The starting design is a 91-residue minibinder with three helices, modelled against a glutaredoxin from Pseudodesulfovibrio.

Target sequence: MAEVVIYGKPACPHTQKALNAYPEAEFRDVLASSQFLEESLHFSGGQRRIPVILKNGEPSIGFNGGS

Starting binder sequence: SVLERVIREAERPMDVVIDIFADMDVEELDSDEAISEAADEWLNSIYREMEKKAKENGESEDEVRRVFLRYRGELFEEFKRKLRERVRERR

In silico complex, binder last:
């Protein structure tokens, strides 16, 4: 697993900002994969917000206060 | 097929995906154009996943396009219909 994993959707501005900040991150598109969507919801505690960012397995919701 | 499976796996959580769009953008989803753009965004993600699986399985880009176009119209209209209804409910 990459040190940073980002769940989101490509057209989300906050997802794109997160990807720019972590160019080595693994991107997981929740629109295309029921598994990534379920993982995103698991890590956010059921919140329908993106991006969800894992840093060394520690989840956070949003990037710089935006989601 | 592998490609059809990608479509089915993306279609199965459609209602949850609809909720994500509506939760994020309800005020911006106030036109047919905005609704269509959201549907296109979802379908573009499916297409990219199909391309990935095709590469892994040695299938051509022509086959990806052919399978996608078989289902695109139905998925586009269904997604738009559901999104319009969800946005209307939240207003």
């Amino acid at each position: 697993m990459a040190e940073v994993v980002i769940y989101g959707k490509p057209a989300c501005p906050h997802t794109q900002k997160a990807l720019n900040a972590y160019p080595e991150a693994e991107f997981r598109d929740v629109l295309a994969s029921s598994q990534f969507l379920e993982e995103s919801l698991h890590f956010s505690g059921g919140q329908r917000r993106i991006p969800v960012i894992l840093k060394n397995g520690e989840p956070s919701i949003g990037f710089n206060g935006g989601s | 097929s592998v490609l059809e499976r990608v479509i089915r796996e993306a279609e199965r959580p459609m209602d949850v995906v609809i909720d994500i769009f509506a939760d994020m953008d309800v005020e911006e989803l106030d036109s047919d154009e905005a609704i269509s753009e959201a549907a296109d965004e979802w379908l573009n993600s499916i297409y990219r996943e199909m391309e990935k699986k095709a590469k892994e399985n040695g299938e051509s880009e022509d086959e990806v396009r052919r399978v996608f176009l078989r289902y695109r119209g139905e998925l586009f209209e269904e997604f738009k219909r559901k999104l319009r209804e969800r946005v209307r409910e939240r207003r």

The binder's first two helices do most of the touching. On the first, Glu9, Arg12, Pro13 and Val16 meet a target helix at Ser34 and Leu37, while Asp19, Phe21, Asp23 and Met24 reach the target's loops. On the second, Glu41, Trp42, Ser45 and Glu49 lie along the target's Lys9, Ala11, Asp29, Leu31 and Ala32. Both chains have an arginine at position 48.

Every structure and binding effect here is computed, and however plausible, none has been measured. Each variant is built on the best design so far, called the reference, and compared with it.

True or false: E9Q would boost the binder's predicted affinity? False; predicted affinity goes down. Glu9, on the binder's first helix, hydrogen-bonds to the target's Ser34, whereas glutamine only grazes it. The two side chains are almost the same shape, so the likely difference is that a charged carboxylate is the stronger hydrogen-bond acceptor.

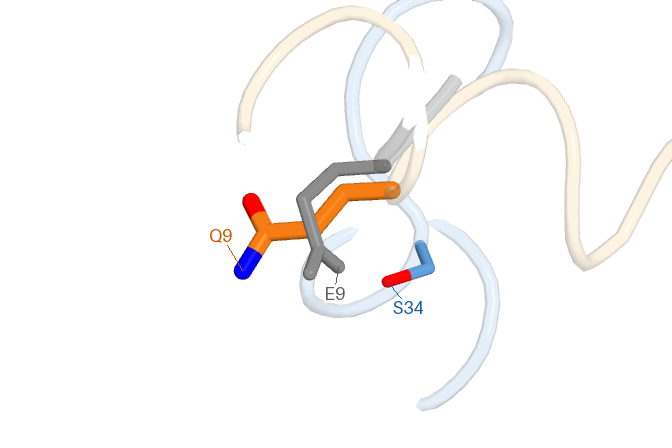
E9Q beside the target's Ser34, with the old side chain in gray, the new one in orange and the target in blue. Only one of the repeated predictions is pictured each time, with dashes for its possible hydrogen bonds; some don't hold up in repeat predictions, and the text doesn't count them.

Is M24F deleterious to binding? Yes, severely so in the prediction. The binder's Met24 nestles against Lys9, Cys12 and Ile50 in the target's loops, and with phenylalanine no reliable complex emerges. A flexible methionine can bend to fit among these residues, while a broad, rigid ring probably cannot.

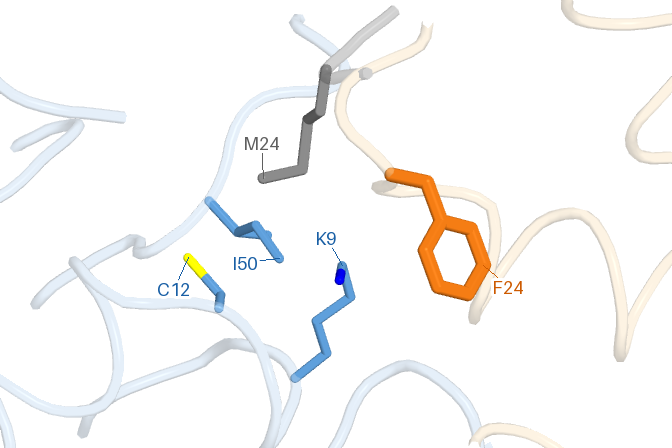
M24F laid onto the earlier design's pose, with the target's Lys9, Cys12 and Ile50.

How does the E41D variant bind compared with the reference? It is predicted to bind more weakly. Glu41, on the binder's second helix, forms a salt bridge with the target's Lys9, hydrogen-bonds to the backbone of Ala11, and rests against Ala11 and Leu31. Aspartate keeps only the packing on Ala11, and nearby the binder's Met24 loses the target's Cys12. The charge is unchanged, which suggests that a side chain one carbon shorter cannot reach its partners.

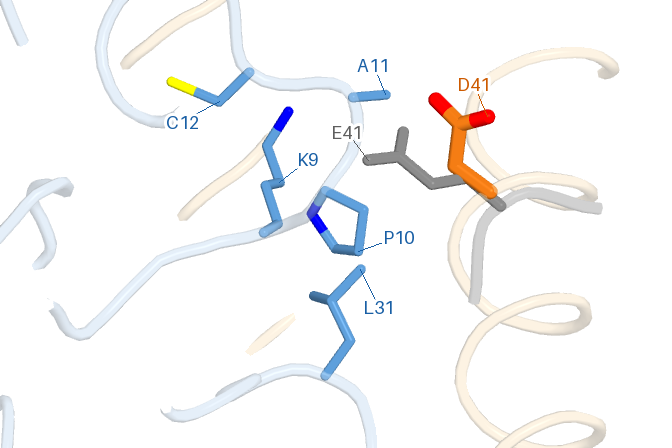
E41D with the target's Lys9, Pro10, Ala11, Cys12 and Leu31.

Is binding gained or reduced with F21D? Sharply reduced, by the prediction. The ring of the binder's Phe21 lies against the target's Lys9 and Leu31, and the aspartate variant finds no convincing way to dock. An acid might seem a good partner for lysine, but this spot appears to need a broad nonpolar surface to cover the leucine and the lysine's hydrocarbon stem.

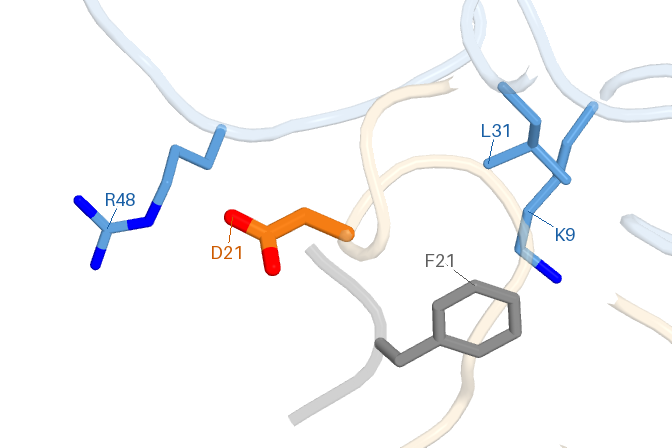
F21D laid onto the earlier design's pose, with the target's Lys9, Leu31 and Arg48.

Would swapping the reference for V16D+F21M+M24E+R48N improve our hit? No, it is a large predicted setback, with no dependable pose. The binder's Val16, which touches the target's Leu37, and its Met24 both turn acidic. Phe21 loses its ring, and the binder's Arg48, which only brushes the target's Pro10 and Asp29, is shortened. Putting charges into nonpolar contacts is a plausible cause, but the four changes cannot be separated.

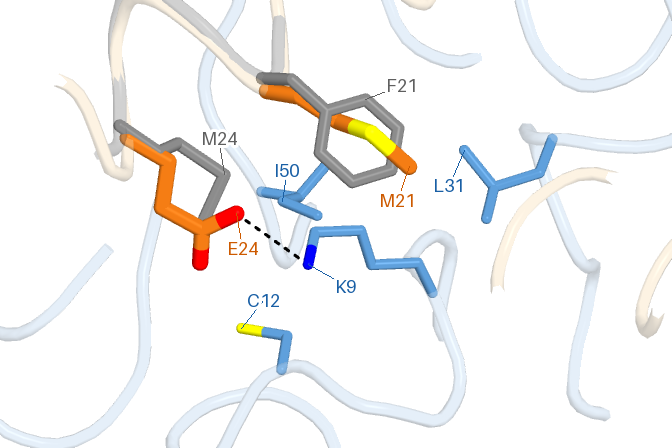
M24E and F21M with the target's Lys9, Cys12, Leu31 and Ile50.

True or false: the E41R variant would outperform the reference? False; it is predicted to fall far short, and the model cannot place it with confidence. Arginine puts a long, positive side chain where the binder's glutamate paired with the target's Lys9, presumably turning attraction into repulsion.

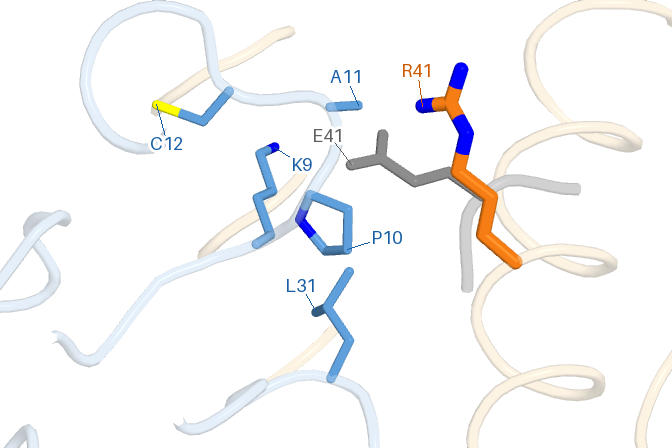
E41R with the target's Lys9, Pro10, Ala11, Cys12 and Leu31.

True or false: E41Y would raise the computed affinity? False; computed affinity drops steeply, again without a trustworthy pose. Tyrosine cannot form the salt bridge to the target's Lys9, and its ring may be too bulky beside Ala11. Together with aspartate and arginine, it suggests that the binder needs both the right charge and the right length here.

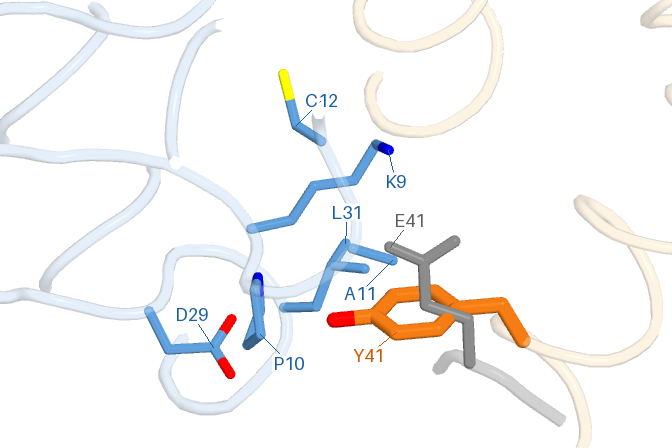
E41Y with the target's Lys9, Pro10, Ala11, Cys12, Asp29 and Leu31.

Is F21Y deleterious to binding? No, it is predicted to be about neutral. Tyrosine covers the target's Lys9 and Leu31 as phenylalanine does, although the binder's Met24 slips away from the target's Cys12. The ring seems to be what counts, with the hydroxyl bringing no evident benefit. The reference keeps Phe21.

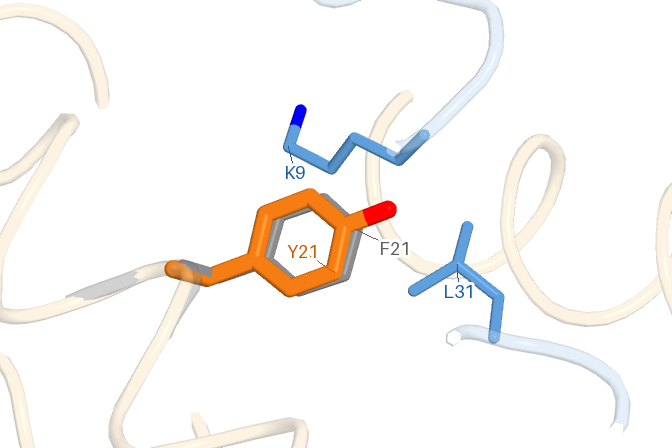
F21Y with the target's Lys9 and Leu31.

How does the I18V variant bind next to the reference? It is predicted to bind more tightly. Position 18 is on the binder's first helix, and neither side chain makes lasting contact with the target. The binder's nearby Ile20 does begin to lean on the target's Arg48, so the smaller valine may let the helix settle differently, but the contacts offer no firm explanation. I18V joins the reference.

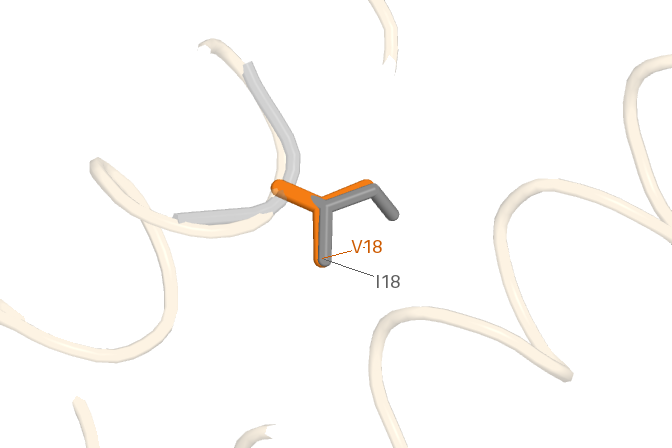
I18V, with no target residue close enough to be drawn.

Is binding gained or reduced with R12H+D19G+F21N+R48Q? Predicted binding is greatly reduced, and no credible complex forms. The changes remove the binder's Arg12, which hydrogen-bonds to the target's Ser34, and its Asp19, which lies against the target's Arg48. They also replace the Phe21 ring and the binder's lightly engaged Arg48. Losing the ring echoes F21D, and glycine tends to loosen a helix, but no single change can be blamed.

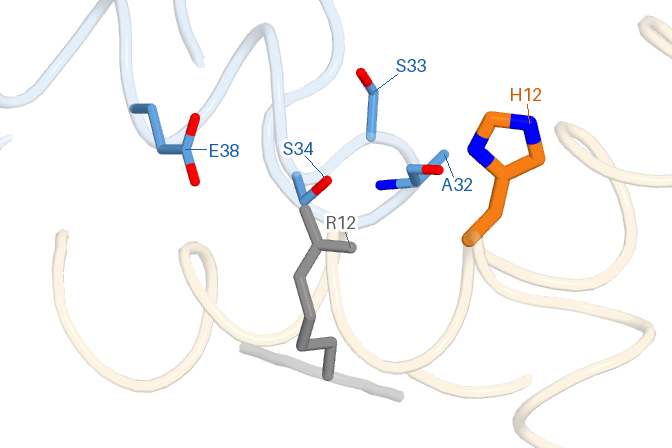
R12H laid onto the earlier design's pose, with the target's Ala32, Ser33, Ser34 and Glu38.

Would trading the reference for A10V+D19S+I46L+R90L improve our hit? No, the prediction is a major setback with no settled pose. The binder's Ala10 and Ile46 sit at the fringe of the target's Leu31 and Ala32, while its Asp19 and Arg90 are near the target's Arg48. Reshaping the first pair could disturb how the helices fit together, and serine gives up a negative charge beside an arginine. Which of the four matters is unresolved.

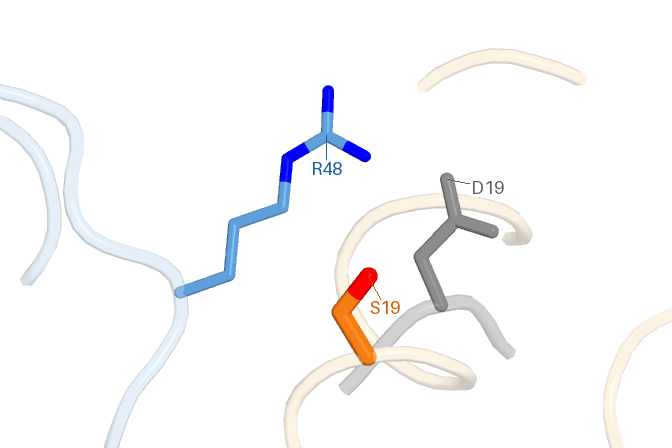
D19S with the target's Arg48.

True or false: the R90Y variant would beat the reference? False; it is predicted to do much worse. Arg90, at the end of the binder's third helix, sits close to the like-charged Arg48 of the target, so replacing it looks helpful on paper. Tyrosine makes no stable contact, and the salt bridge to that target arginine passes from the binder's Asp23 to Asp19. These small shifts do not account for so large a loss.

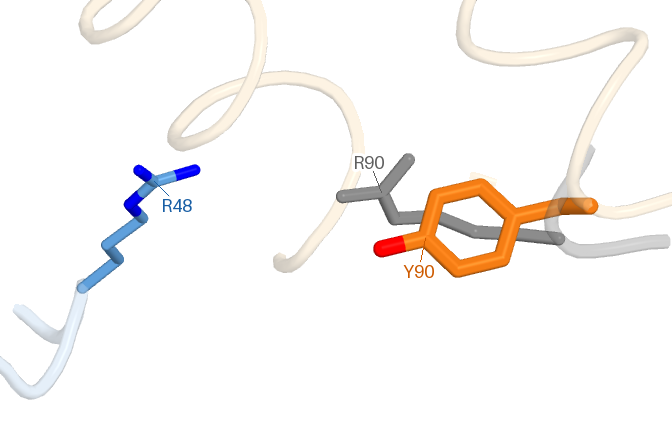
R90Y with the target's Arg48.

True or false: P13A would boost predicted affinity? False; predicted affinity falls. Alanine usually suits a helix better than proline, but the binder's Pro13 sits snugly against the target's Ser34 and Leu37, which alanine hardly reaches. The hydrogen bond from the binder's Glu9 to Ser34 also disappears, and a new contact between its Ser45 and the target's Ala32 does not compensate. The position probably needs more bulk than a methyl group.

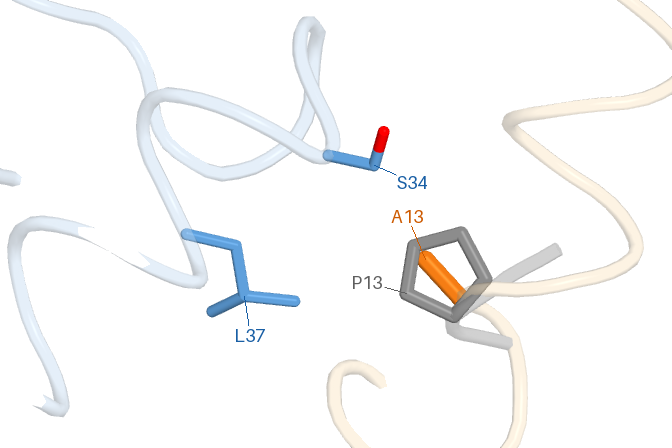
P13A with the target's Ser34 and Leu37.

Is E49H deleterious to binding? No, it is predicted to be advantageous. On the binder's second helix, glutamate and histidine both rest against the target's Ala32, so the contacts alone do not explain the gain. A flat, mostly neutral ring may suit that small nonpolar residue better than a carboxylate does. E49H is carried forward.

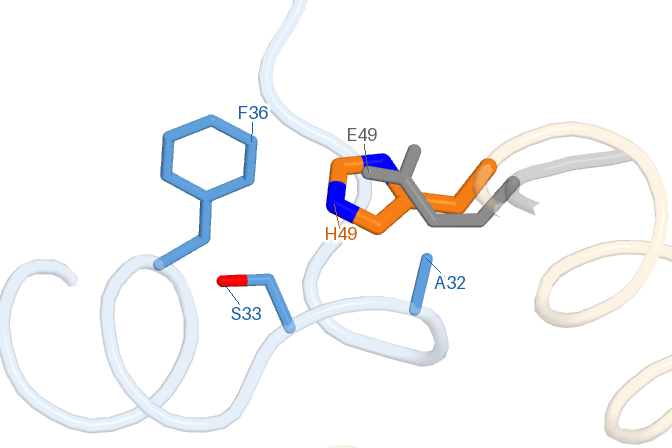
E49H with the target's Ala32, Ser33 and Phe36.

How does E4M+P13I+D23N+M24N bind compared with the reference? More tightly, according to the prediction. The binder's position 4 stays clear of the target. Ile13 keeps proline's contacts with the target's Ser34 and Leu37 and adds Ala32, while the binder's Glu9 gains a hydrogen bond to the Ser34 backbone.

Further along the binder, Asn23 exchanges aspartate's salt bridge with the target's Arg48 for a hydrogen bond to that residue's backbone, and also touches Arg49. Asn24 gives up the target's Cys12 but stays against Lys9 and Ile50, and hydrogen-bonds to the Ile50 backbone. Small amides are well suited to a loop's exposed backbone, and isoleucine to a nonpolar patch, though the credit belongs to the set as a whole. All four changes enter the reference.

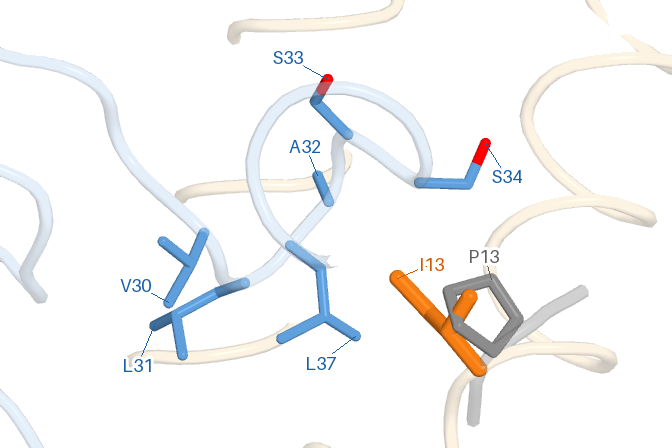
P13I with the target's Val30, Leu31, Ala32, Ser33, Ser34 and Leu37.

Is binding gained or reduced with R12E+I13T+V17N+R48Q? Reduced, in the prediction. The binder's Arg12 by now only skims the target's Ser34, and glutamate makes no regular contact. Thr13 loses the target's Ala32, and Asn17 sets a polar group against Leu31 where valine was. The binder's Arg48 has come to form a salt bridge with the target's Asp29, which glutamine cannot keep. Backbone hydrogen bonds from the binder's Glu9 to Ser34 and Trp42 to Leu31 vanish too. Any of these losses could contribute.

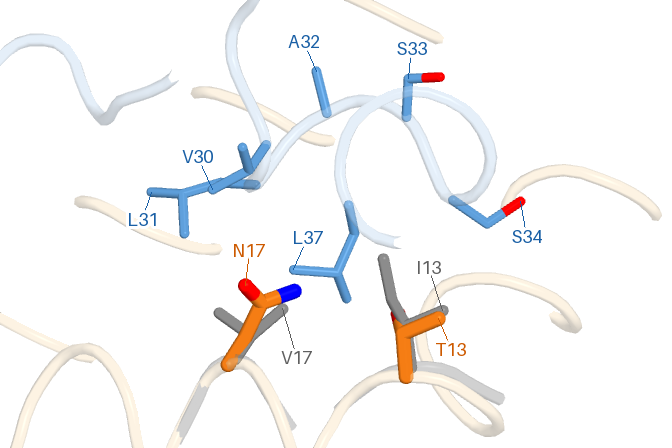
I13T and V17N with the target's Val30, Leu31, Ala32, Ser33, Ser34 and Leu37.

Would swapping the reference for the E41I variant improve our hit? No, it is a predicted setback. Isoleucine touches the target's Pro10 and Ala11 but gives up the Lys9 salt bridge, the hydrogen bond to the Ala11 backbone and the contact with Leu31. The binder's Asn24 also loses Lys9. Nonpolar packing seems a poor substitute for glutamate's polar links.

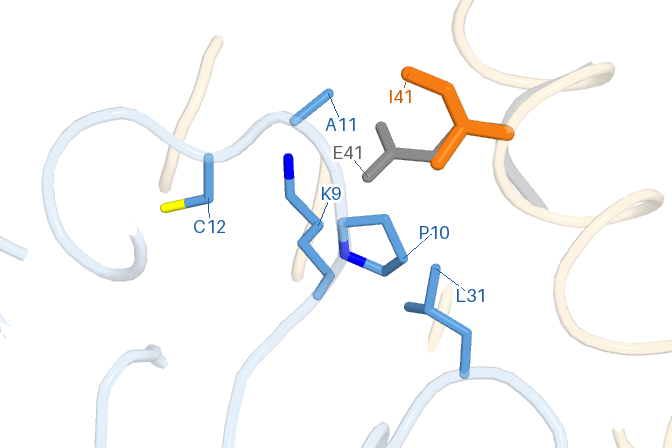
E41I with the target's Lys9, Pro10, Ala11, Cys12 and Leu31.

The best design overall carries E4M+P13I+I18V+D23N+M24N+E49H. It is predicted to bind far better than the starting design, with a confidently modelled interface.

Final binder sequence: SVLMRVIREAERIMDVVVDIFANNDVEELDSDEAISEAADEWLNSIYRHMEKKAKENGESEDEVRRVFLRYRGELFEEFKRKLRERVRERR

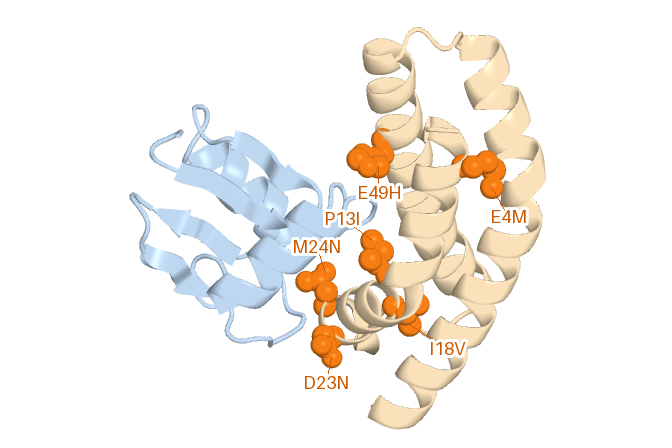
The whole final complex, with the target in pale blue, the binder in pale orange and the side chains that differ from the start as orange spheres.

For this target, the predictions favor a binder that grips Lys9 and covers Leu31. That calls for glutamate at binder position 41, long enough to reach both Lys9 and the Ala11 backbone, and an aromatic ring at 21, with Val17 and Trp42 completing the cover over Leu31. At the target's Ser34 and Leu37, they favor glutamate at binder position 9 and a substantial nonpolar side chain at 13, next to Val16.

Along the target's loop from Arg48 to Ile50, the best design uses asparagines at 23 and 24 to bond with the backbone, although these were only tried alongside other changes. It also pairs the binder's Asp19 with the target's Arg48, its Asp25 with Lys9, and its own Arg48 with Asp29. Histidine at 49 and valine at 18 are each favored, for less obvious reasons.

The predictions argue against shortening Glu41 or removing its negative charge, putting a small polar residue at 21, placing a rigid ring at 24, or shrinking 13 to alanine. They also advise caution with Arg90, which looks unfavorable beside the target's arginine yet proves costly to replace with tyrosine.